Mutating a nanobody against a bacterial MaoC family dehydratase

The nanobody covers a surface of this bacterial MaoC family dehydratase built mostly from beta strands, where exposed leucines and threonines lie among charged side chains. All structures here are computed, and every gain or loss is a model's prediction of binding rather than a measurement.

Target sequence: MATVYFEDIEPGTTYELGSHTFTREEIVAFARSFDPQPFHLDEAAAAESPFGGLIASGWHTAAIWMRLYVDSLLAGAESMGSPGVEQLRWLRPVRPGDTVRASLTVLEATPSSVRPDRGTILFDAALESVDGEPVLTMRGRGYFARRP

Starting nanobody: QVQLVESGGGLVQPGGSLRLSCAASGSSGGFSHRGWYRQAPGKQRELVAHIMSSGLTYYADSVKGRFTISRDNAKNTVYLQMNSLKPEDTAVYYCNEVRFKFRKDSGGSGELYTSWGQGTQVTVSS

Predicted starting complex, target first:
Amino acid sequence: MATVYFEDIEPGTTYELGSHTFTREEIVAFARSFDPQPFHLDEAAAAESPFGGLIASGWHTAAIWMRLYVDSLLAGAESMGSPGVEQLRWLRPVRPGDTVRASLTVLEATPSSVRPDRGTILFDAALESVDGEPVLTMRGRGYFARRP
Amino acid sequence: QVQLVESGGGLVQPGGSLRLSCAASGSSGGFSHRGWYRQAPGKQRELVAHIMSSGLTYYADSVKGRFTISRDNAKNTVYLQMNSLKPEDTAVYYCNEVRFKFRKDSGGSGELYTSWGQGTQVTVSS
Repeated sequence: MATVYFEDIEPGTTYELGSHTFTREEIVAFARSFDPQPFHLDEAAAAESPFGGLIASGWHTAAIWMRLYVDSLLAGAESMGSPGVEQLRWLRPVRPGDTVRASLTVLEATPSSVRPDRGTILFDAALESVDGEPVLTMRGRGYFARRP
Repeated sequence: QVQLVESGGGLVQPGGSLRLSCAASGSSGGFSHRGWYRQAPGKQRELVAHIMSSGLTYYADSVKGRFTISRDNAKNTVYLQMNSLKPEDTAVYYCNEVRFKFRKDSGGSGELYTSWGQGTQVTVSS
């Protein structure tokens, strides 16, 4: 299996990163550790909240996107980290039993003139519901090694 | 099966404007990303502009400030407004659609579909 390098990641390509179904148990577990607000932990509190029921933390949904990205693309690639993400938006709540799908669309591929061993991939990331509604969007950058 | 039909290309003088349209027809469901690409003679095809279902847009540096992508979801149509055209903008312009389609009897799995239009010629004569 050939390793994925910067030159293999072409602008205009959209990668399907896979899907994930959220369980109540994982929602509570993530929230307990990272976002312990009542509407992520407790059904009664969530029912009285503006959300009307238990929802996953937005950060949990972002983490799921990242996991699908790792499993689908980065594990076979010469990834060299990232300077960050921008324009992160949580557009729709995720509830127990919901399934989301992840995608990554390559916008730019820029070789570094200063670091000849790497390039930068600018991309749009998305999660969507099975009904096609956007759940999360963000714009990110990834560093990848160039072919030796 | 989604069909994409581009229109609005033509011959224009430098500094002029054109508006490209890309109408989608056929069975369409789920999330879609729409984009405009161009290919000049002897060059590789390049991404010009991209719009997500959420409305998030991207423009290549060479067209930023001159081109505007927009979508009309009711008409299943994406537009590219091209202003201040230059001879360097001469190319065949293609639209595309990338969508995820849920498979009903597969327990939530689905397929990624990429569809391309036939292309429309834009010529900016100097």

Residues are numbered sequentially along each chain, without an antibody numbering scheme. All mutations are in the nanobody's binding loops, CDR1 to CDR3. Each mutant is made from and compared with the current lead, initially the starting design.

Mutant 1. Phenylalanine 31 to lysine with histidine 33 to glutamine, both in CDR1, gives a large predicted loss. In the lead, Phe31 rests against target Ala126, Glu128 and Gly132, while His33 hydrogen bonds to target Thr105. The mutant cannot be placed reliably, so either ring may be the one missed.

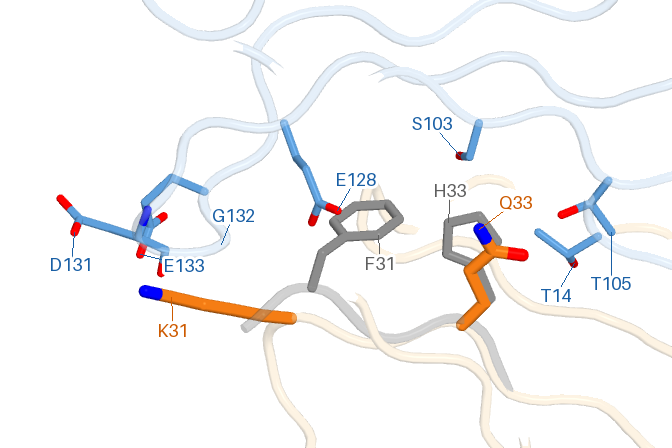
Phenylalanine 31 to lysine and histidine 33 to glutamine are overlaid on the earlier pose, with old side chains gray, new ones orange, and target residues, including Thr105 and Glu128, blue. Here and below, any dashes link polar atoms that lie close in one sampled model; a bond that most other predictions lack is treated as absent in the text.

Mutant 2. Phenylalanine 31 to leucine and, in CDR3, phenylalanine 102 to leucine produce a large predicted loss. Phe102 had lain against target Arg101 and Val130. Both positions stay hydrophobic, yet no convincing complex forms, suggesting that shape matters at one or both.

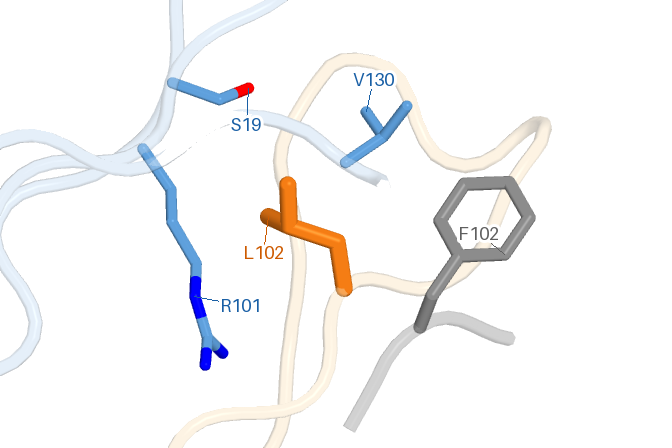
Phenylalanine 102 to leucine is shown with target Ser19, Arg101 and Val130.

Mutant 3. With serine 109 to alanine and glycine 110 to alanine in CDR3, the predicted loss is large. The original residues only graze target Arg101 and Glu16, respectively, so contacts do not explain why the pose becomes uncertain. Altered loop conformation is one possibility.

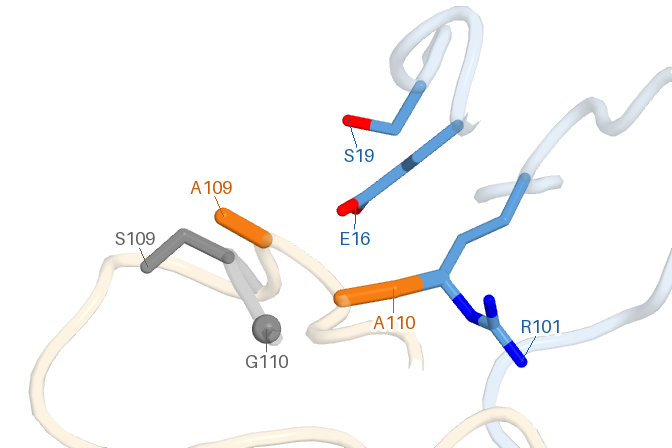
Serine 109 to alanine and glycine 110 to alanine appear with target Glu16 and Arg101.

Mutant 4. Leucine 56 to phenylalanine in CDR2, with phenylalanine 100 to serine in CDR3, brings a steep predicted loss and no dependable pose. Leu56 had met target Arg139, and Phe100 target Glu16 and Arg101. Serine probably cannot cover those long side chains as a ring does, though added bulk at 56 could also hurt.

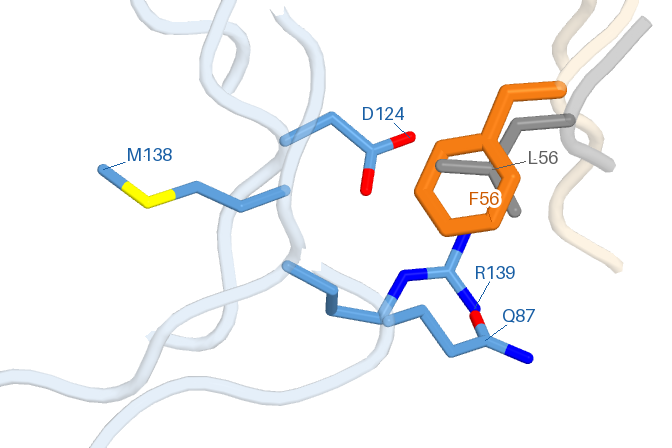
Leucine 56 to phenylalanine is drawn with target Gln87 and Arg139.

Mutant 5. Changing leucine 56 to tyrosine and CDR3 leucine 112 to tyrosine causes a large predicted loss. Leu112 sits against target Thr14 and Glu16 in the lead. The rings may fit poorly where leucines sat, but their placement is too uncertain to tell.

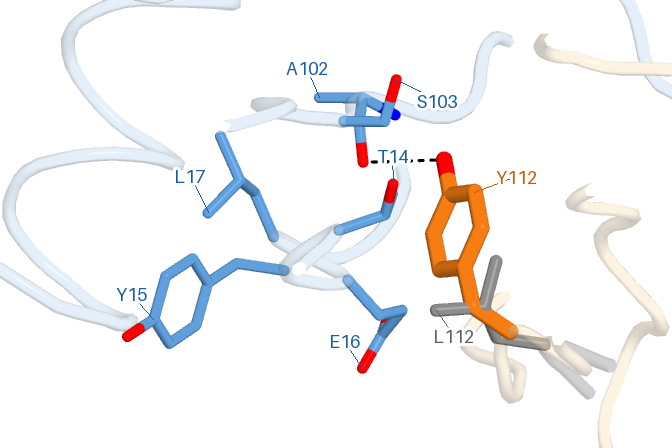
Leucine 112 to tyrosine appears with target Thr14, Tyr15 and Glu16.

Mutant 6. Serine 109 to threonine plus glutamate 111 to alanine, both in CDR3, yields a heavy predicted loss. Ser109 scarcely reaches target Arg101 and Glu111 has no consistent partner, so direct contacts leave the lack of a defined pose unexplained.

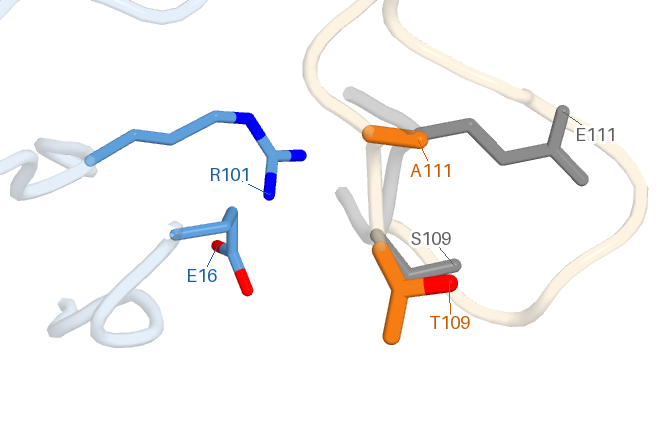
Serine 109 to threonine and glutamate 111 to alanine are shown with target Glu16 and Arg101.

Mutant 7. For valine 98 to glutamine and serine 109 to arginine in CDR3, the result is a large predicted loss, without a trustworthy complex. Val98 had nestled against target Thr14. A compact nonpolar group may suit that threonine better than an amide, although the long, charged arginine is also suspect.

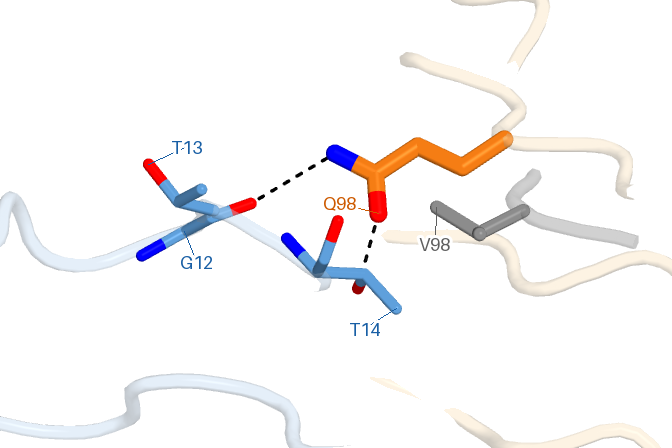
Valine 98 to glutamine is drawn with target Gly12, Thr13 and Thr14.

Mutant 8. Glycine 110 to aspartate with leucine 112 to tryptophan leads to a large predicted loss. Both sites adjoin target Glu16, which aspartate might repel and tryptophan might crowd; there is no reliable pose to check. The starting design remains the current lead.

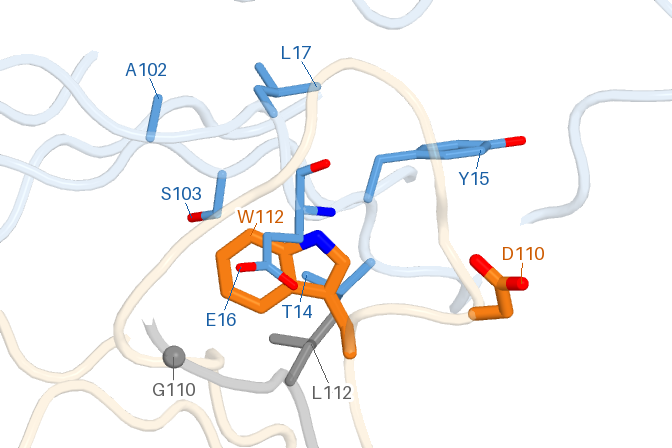
Glycine 110 to aspartate and leucine 112 to tryptophan are overlaid on the earlier pose with target Thr14 and Glu16.

Mutant 9. Tyrosine 58 to tryptophan in CDR2, with phenylalanine 102 to valine, gives a large predicted gain. Trp58 preserves the packing against target Leu107 and Glu108 and the hydrogen bond to Glu108, while trading target Leu122 for Arg139. An indole plausibly suits this mixed patch because it offers a broad face and a hydrogen bond donor. Val102 meets target Asp131 instead of Arg101 and Val130. In CDR1, Ser32 gains a hydrogen bond to target Glu128, and His33 now bonds to target Ser103 and touches Leu104. Neither mutation can be credited alone, and both carry forward in the current lead.

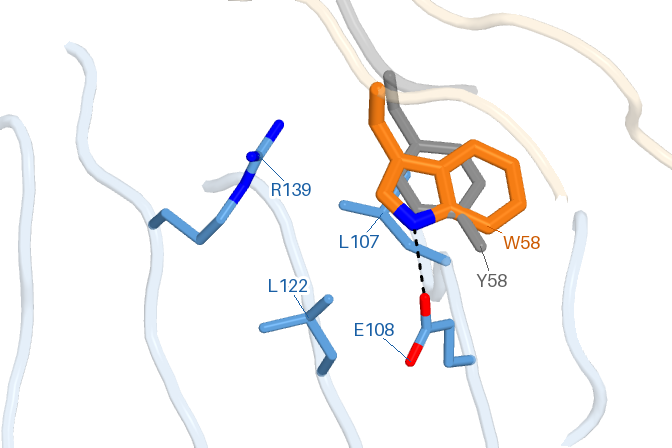
Tyrosine 58 to tryptophan appears with target Leu107, Glu108, Leu122 and Arg139.

Mutant 10. Serine 53 to aspartate in CDR2 and leucine 112 to glutamate leave predicted binding about unchanged. Asp53 retains contact with target Pro134 but brings its charge near target Glu128, while Glu112 lets go of target Thr14 and Glu16. The nanobody shifts, losing some CDR3 packing but gaining a backbone hydrogen bond from Val98 to target Thr14 and a salt bridge from Arg99 to target Glu16. These effects may cancel, and neither mutation is kept.

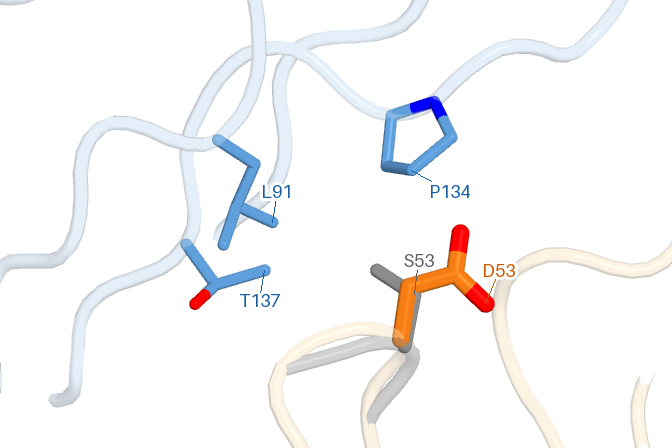
Serine 53 to aspartate is shown with target Leu91, Pro134 and Thr137.

Mutant 11. Valine 102 to phenylalanine, paired with serine 109 to glycine, incurs a large predicted loss. Residue 102 moves from target Asp131 back to Val130, and Gly109 gains a backbone hydrogen bond to target Arg101. However, nanobody Phe100 and Lys101 lose backbone hydrogen bonds to target Glu128 and Arg101, respectively, suggesting a less well seated loop.

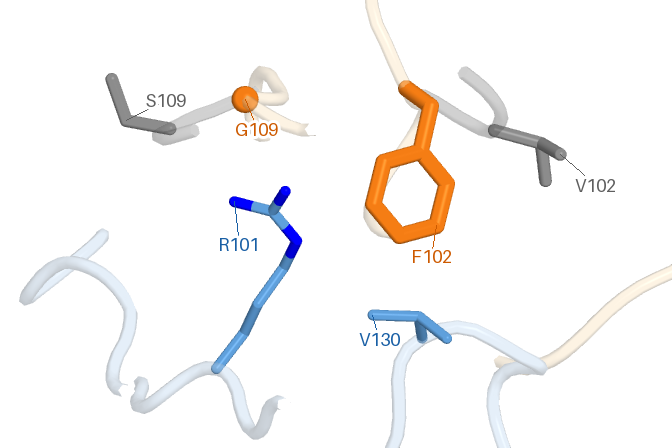
Valine 102 to phenylalanine and serine 109 to glycine appear with target Arg101 and Val130, the old binder overlaid on the new pose.

Mutant 12. Phenylalanine 31 to isoleucine and CDR3 arginine 103 to glycine result in a predicted loss. Their faint contacts, with target Gly132 and Val130 respectively, disappear. So does the backbone hydrogen bond from Phe100 to target Glu128, perhaps because glycine loosens the loop.

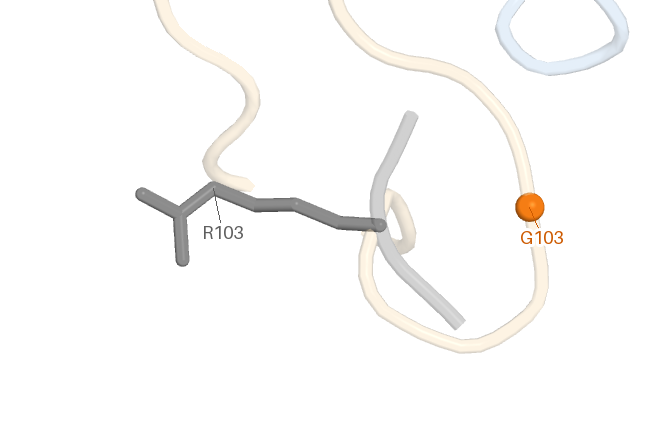
Arginine 103 to glycine is shown with the old binder overlaid on the new pose and no target residue close enough to draw.

Mutant 13. With methionine 52 to alanine in CDR2 and glutamate 111 to aspartate, a large predicted loss follows, and the pose is unresolved. Met52 spans target Asp124 and Thr137 in the lead, probably beyond alanine's reach. Glu111 only brushes target Glu16, but may help shape CDR3.

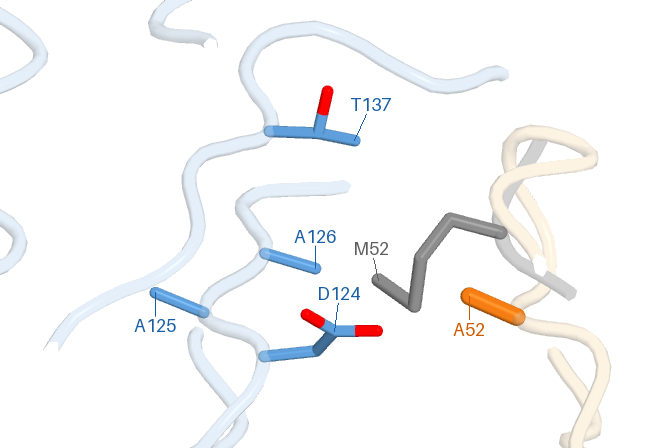
Methionine 52 to alanine is drawn with target Asp124 and Thr137.

Mutant 14. Methionine 52 to arginine plus valine 98 to threonine shows a large predicted loss. Arginine could in principle pair with target Asp124, yet no credible complex emerges. Both mutations add polarity where nonpolar side chains had packed, which may be the cost.

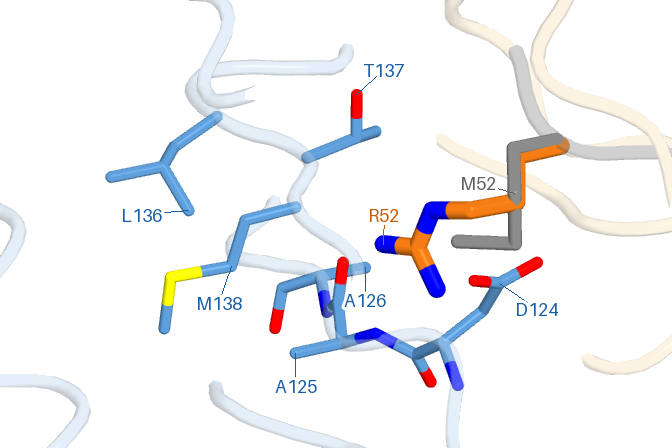
Methionine 52 to arginine is overlaid on the earlier pose with target Asp124 and Thr137.

Mutant 15. For histidine 50 to leucine in CDR2 with phenylalanine 100 to tyrosine, the predicted loss is large and the placement unreliable. In the lead, His50 covers target Thr105 and Leu107, while Phe100 is surrounded by target Glu16, Arg101, Ala102, Ser103 and Glu128. That niche may not accept a hydroxyl, or leucine may poorly replace the flat imidazole.

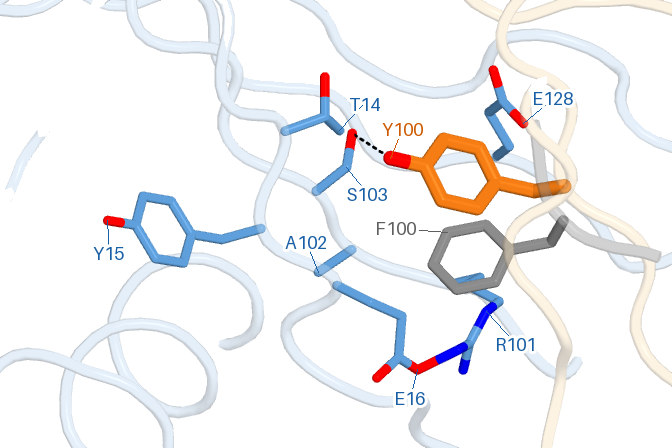
Phenylalanine 100 to tyrosine appears with target Glu16, Arg101, Ser103 and Glu128.

Mutant 16. Glycine 29 to aspartate in CDR1 and serine 53 to glycine bring a large predicted loss, with no settled pose. Gly29 had skimmed target Gly132 and Glu133, where aspartate could meet repulsion. Glycine at 53 presumably gives up packing against target Pro134.

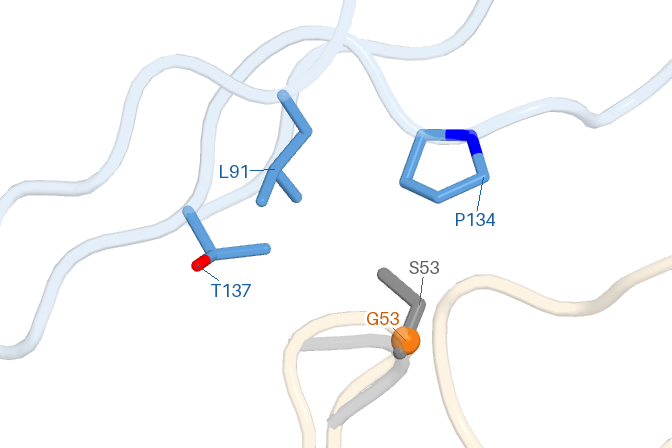
Serine 53 to glycine is shown with target Leu91, Pro134 and Thr137.

Mutant 17. Glycine 29 to serine with leucine 112 to glutamine produces a predicted gain. Residue 29 now grazes target Arg101 instead of Gly132 and Glu133, and Gln112 releases target Thr14 and Glu16. The nanobody shifts: His33 gains packing against target Thr14, Ser103 and Ala126, and framework Asp61 escapes the like charge of target Glu108, although Val98 and Phe100 lose their packing against target Thr14 and Glu16. The benefit seems to come from this reseating, and both mutations are kept.

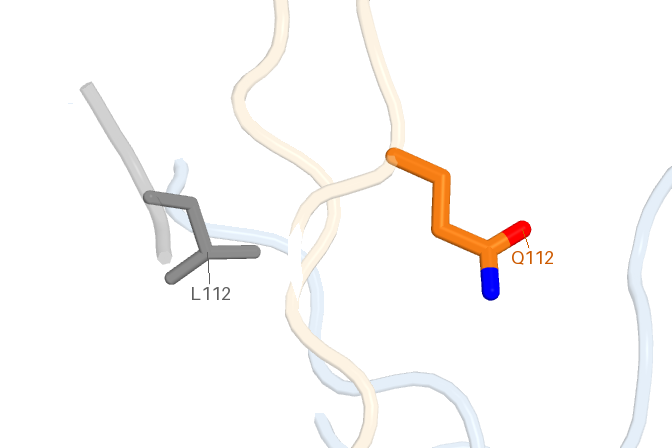
Leucine 112 to glutamine is shown with the old binder overlaid on the new pose and no target residue close enough to draw.

The best design is mutant 17, a large predicted gain over the start, with a confidently modelled interface. It carries glycine 29 to serine, tyrosine 58 to tryptophan, phenylalanine 102 to valine and leucine 112 to glutamine.

Final nanobody: QVQLVESGGGLVQPGGSLRLSCAASGSSSGFSHRGWYRQAPGKQRELVAHIMSSGLTWYADSVKGRFTISRDNAKNTVYLQMNSLKPEDTAVYYCNEVRFKVRKDSGGSGEQYTSWGQGTQVTVSS

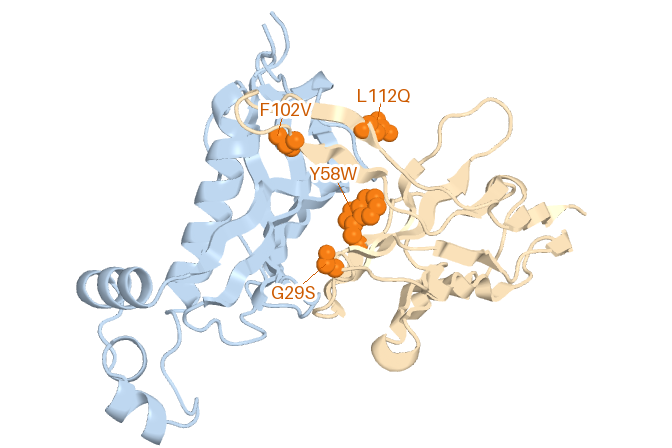
The final complex has the target pale blue, the nanobody pale orange, and side chains that differ from the start as orange spheres.

Because mutations came in pairs, individual preferences are inferences. The predictions favor rings that both pack and hydrogen bond on these strands: His33 at target Ser103 and Thr105, Trp58 at target Leu107 and Glu108, and the unvaried framework Tyr37 at target Gly12. Alongside them, they favor keeping His50, flexible nonpolar Met52 over target Asp124 and Thr137, aliphatic Leu56 beside target Arg139, and small polar Ser32 at target Glu128.

In CDR3, the favored arrangement has Val98 and Phe100 making backbone hydrogen bonds along the target strand bearing Thr14 and Glu16, Arg99 pairing with that glutamate, compact Val102 against target Tyr15 and Ser72, and a neutral polar residue at 112. The predictions discourage aromatics at nanobody positions 56 and 112, polar replacements at 52 and 98, and substituting Phe31 or Phe100. They also favor leaving residues 109 to 111 alone, since every mutant altering them shows a large predicted loss despite their sparse contacts.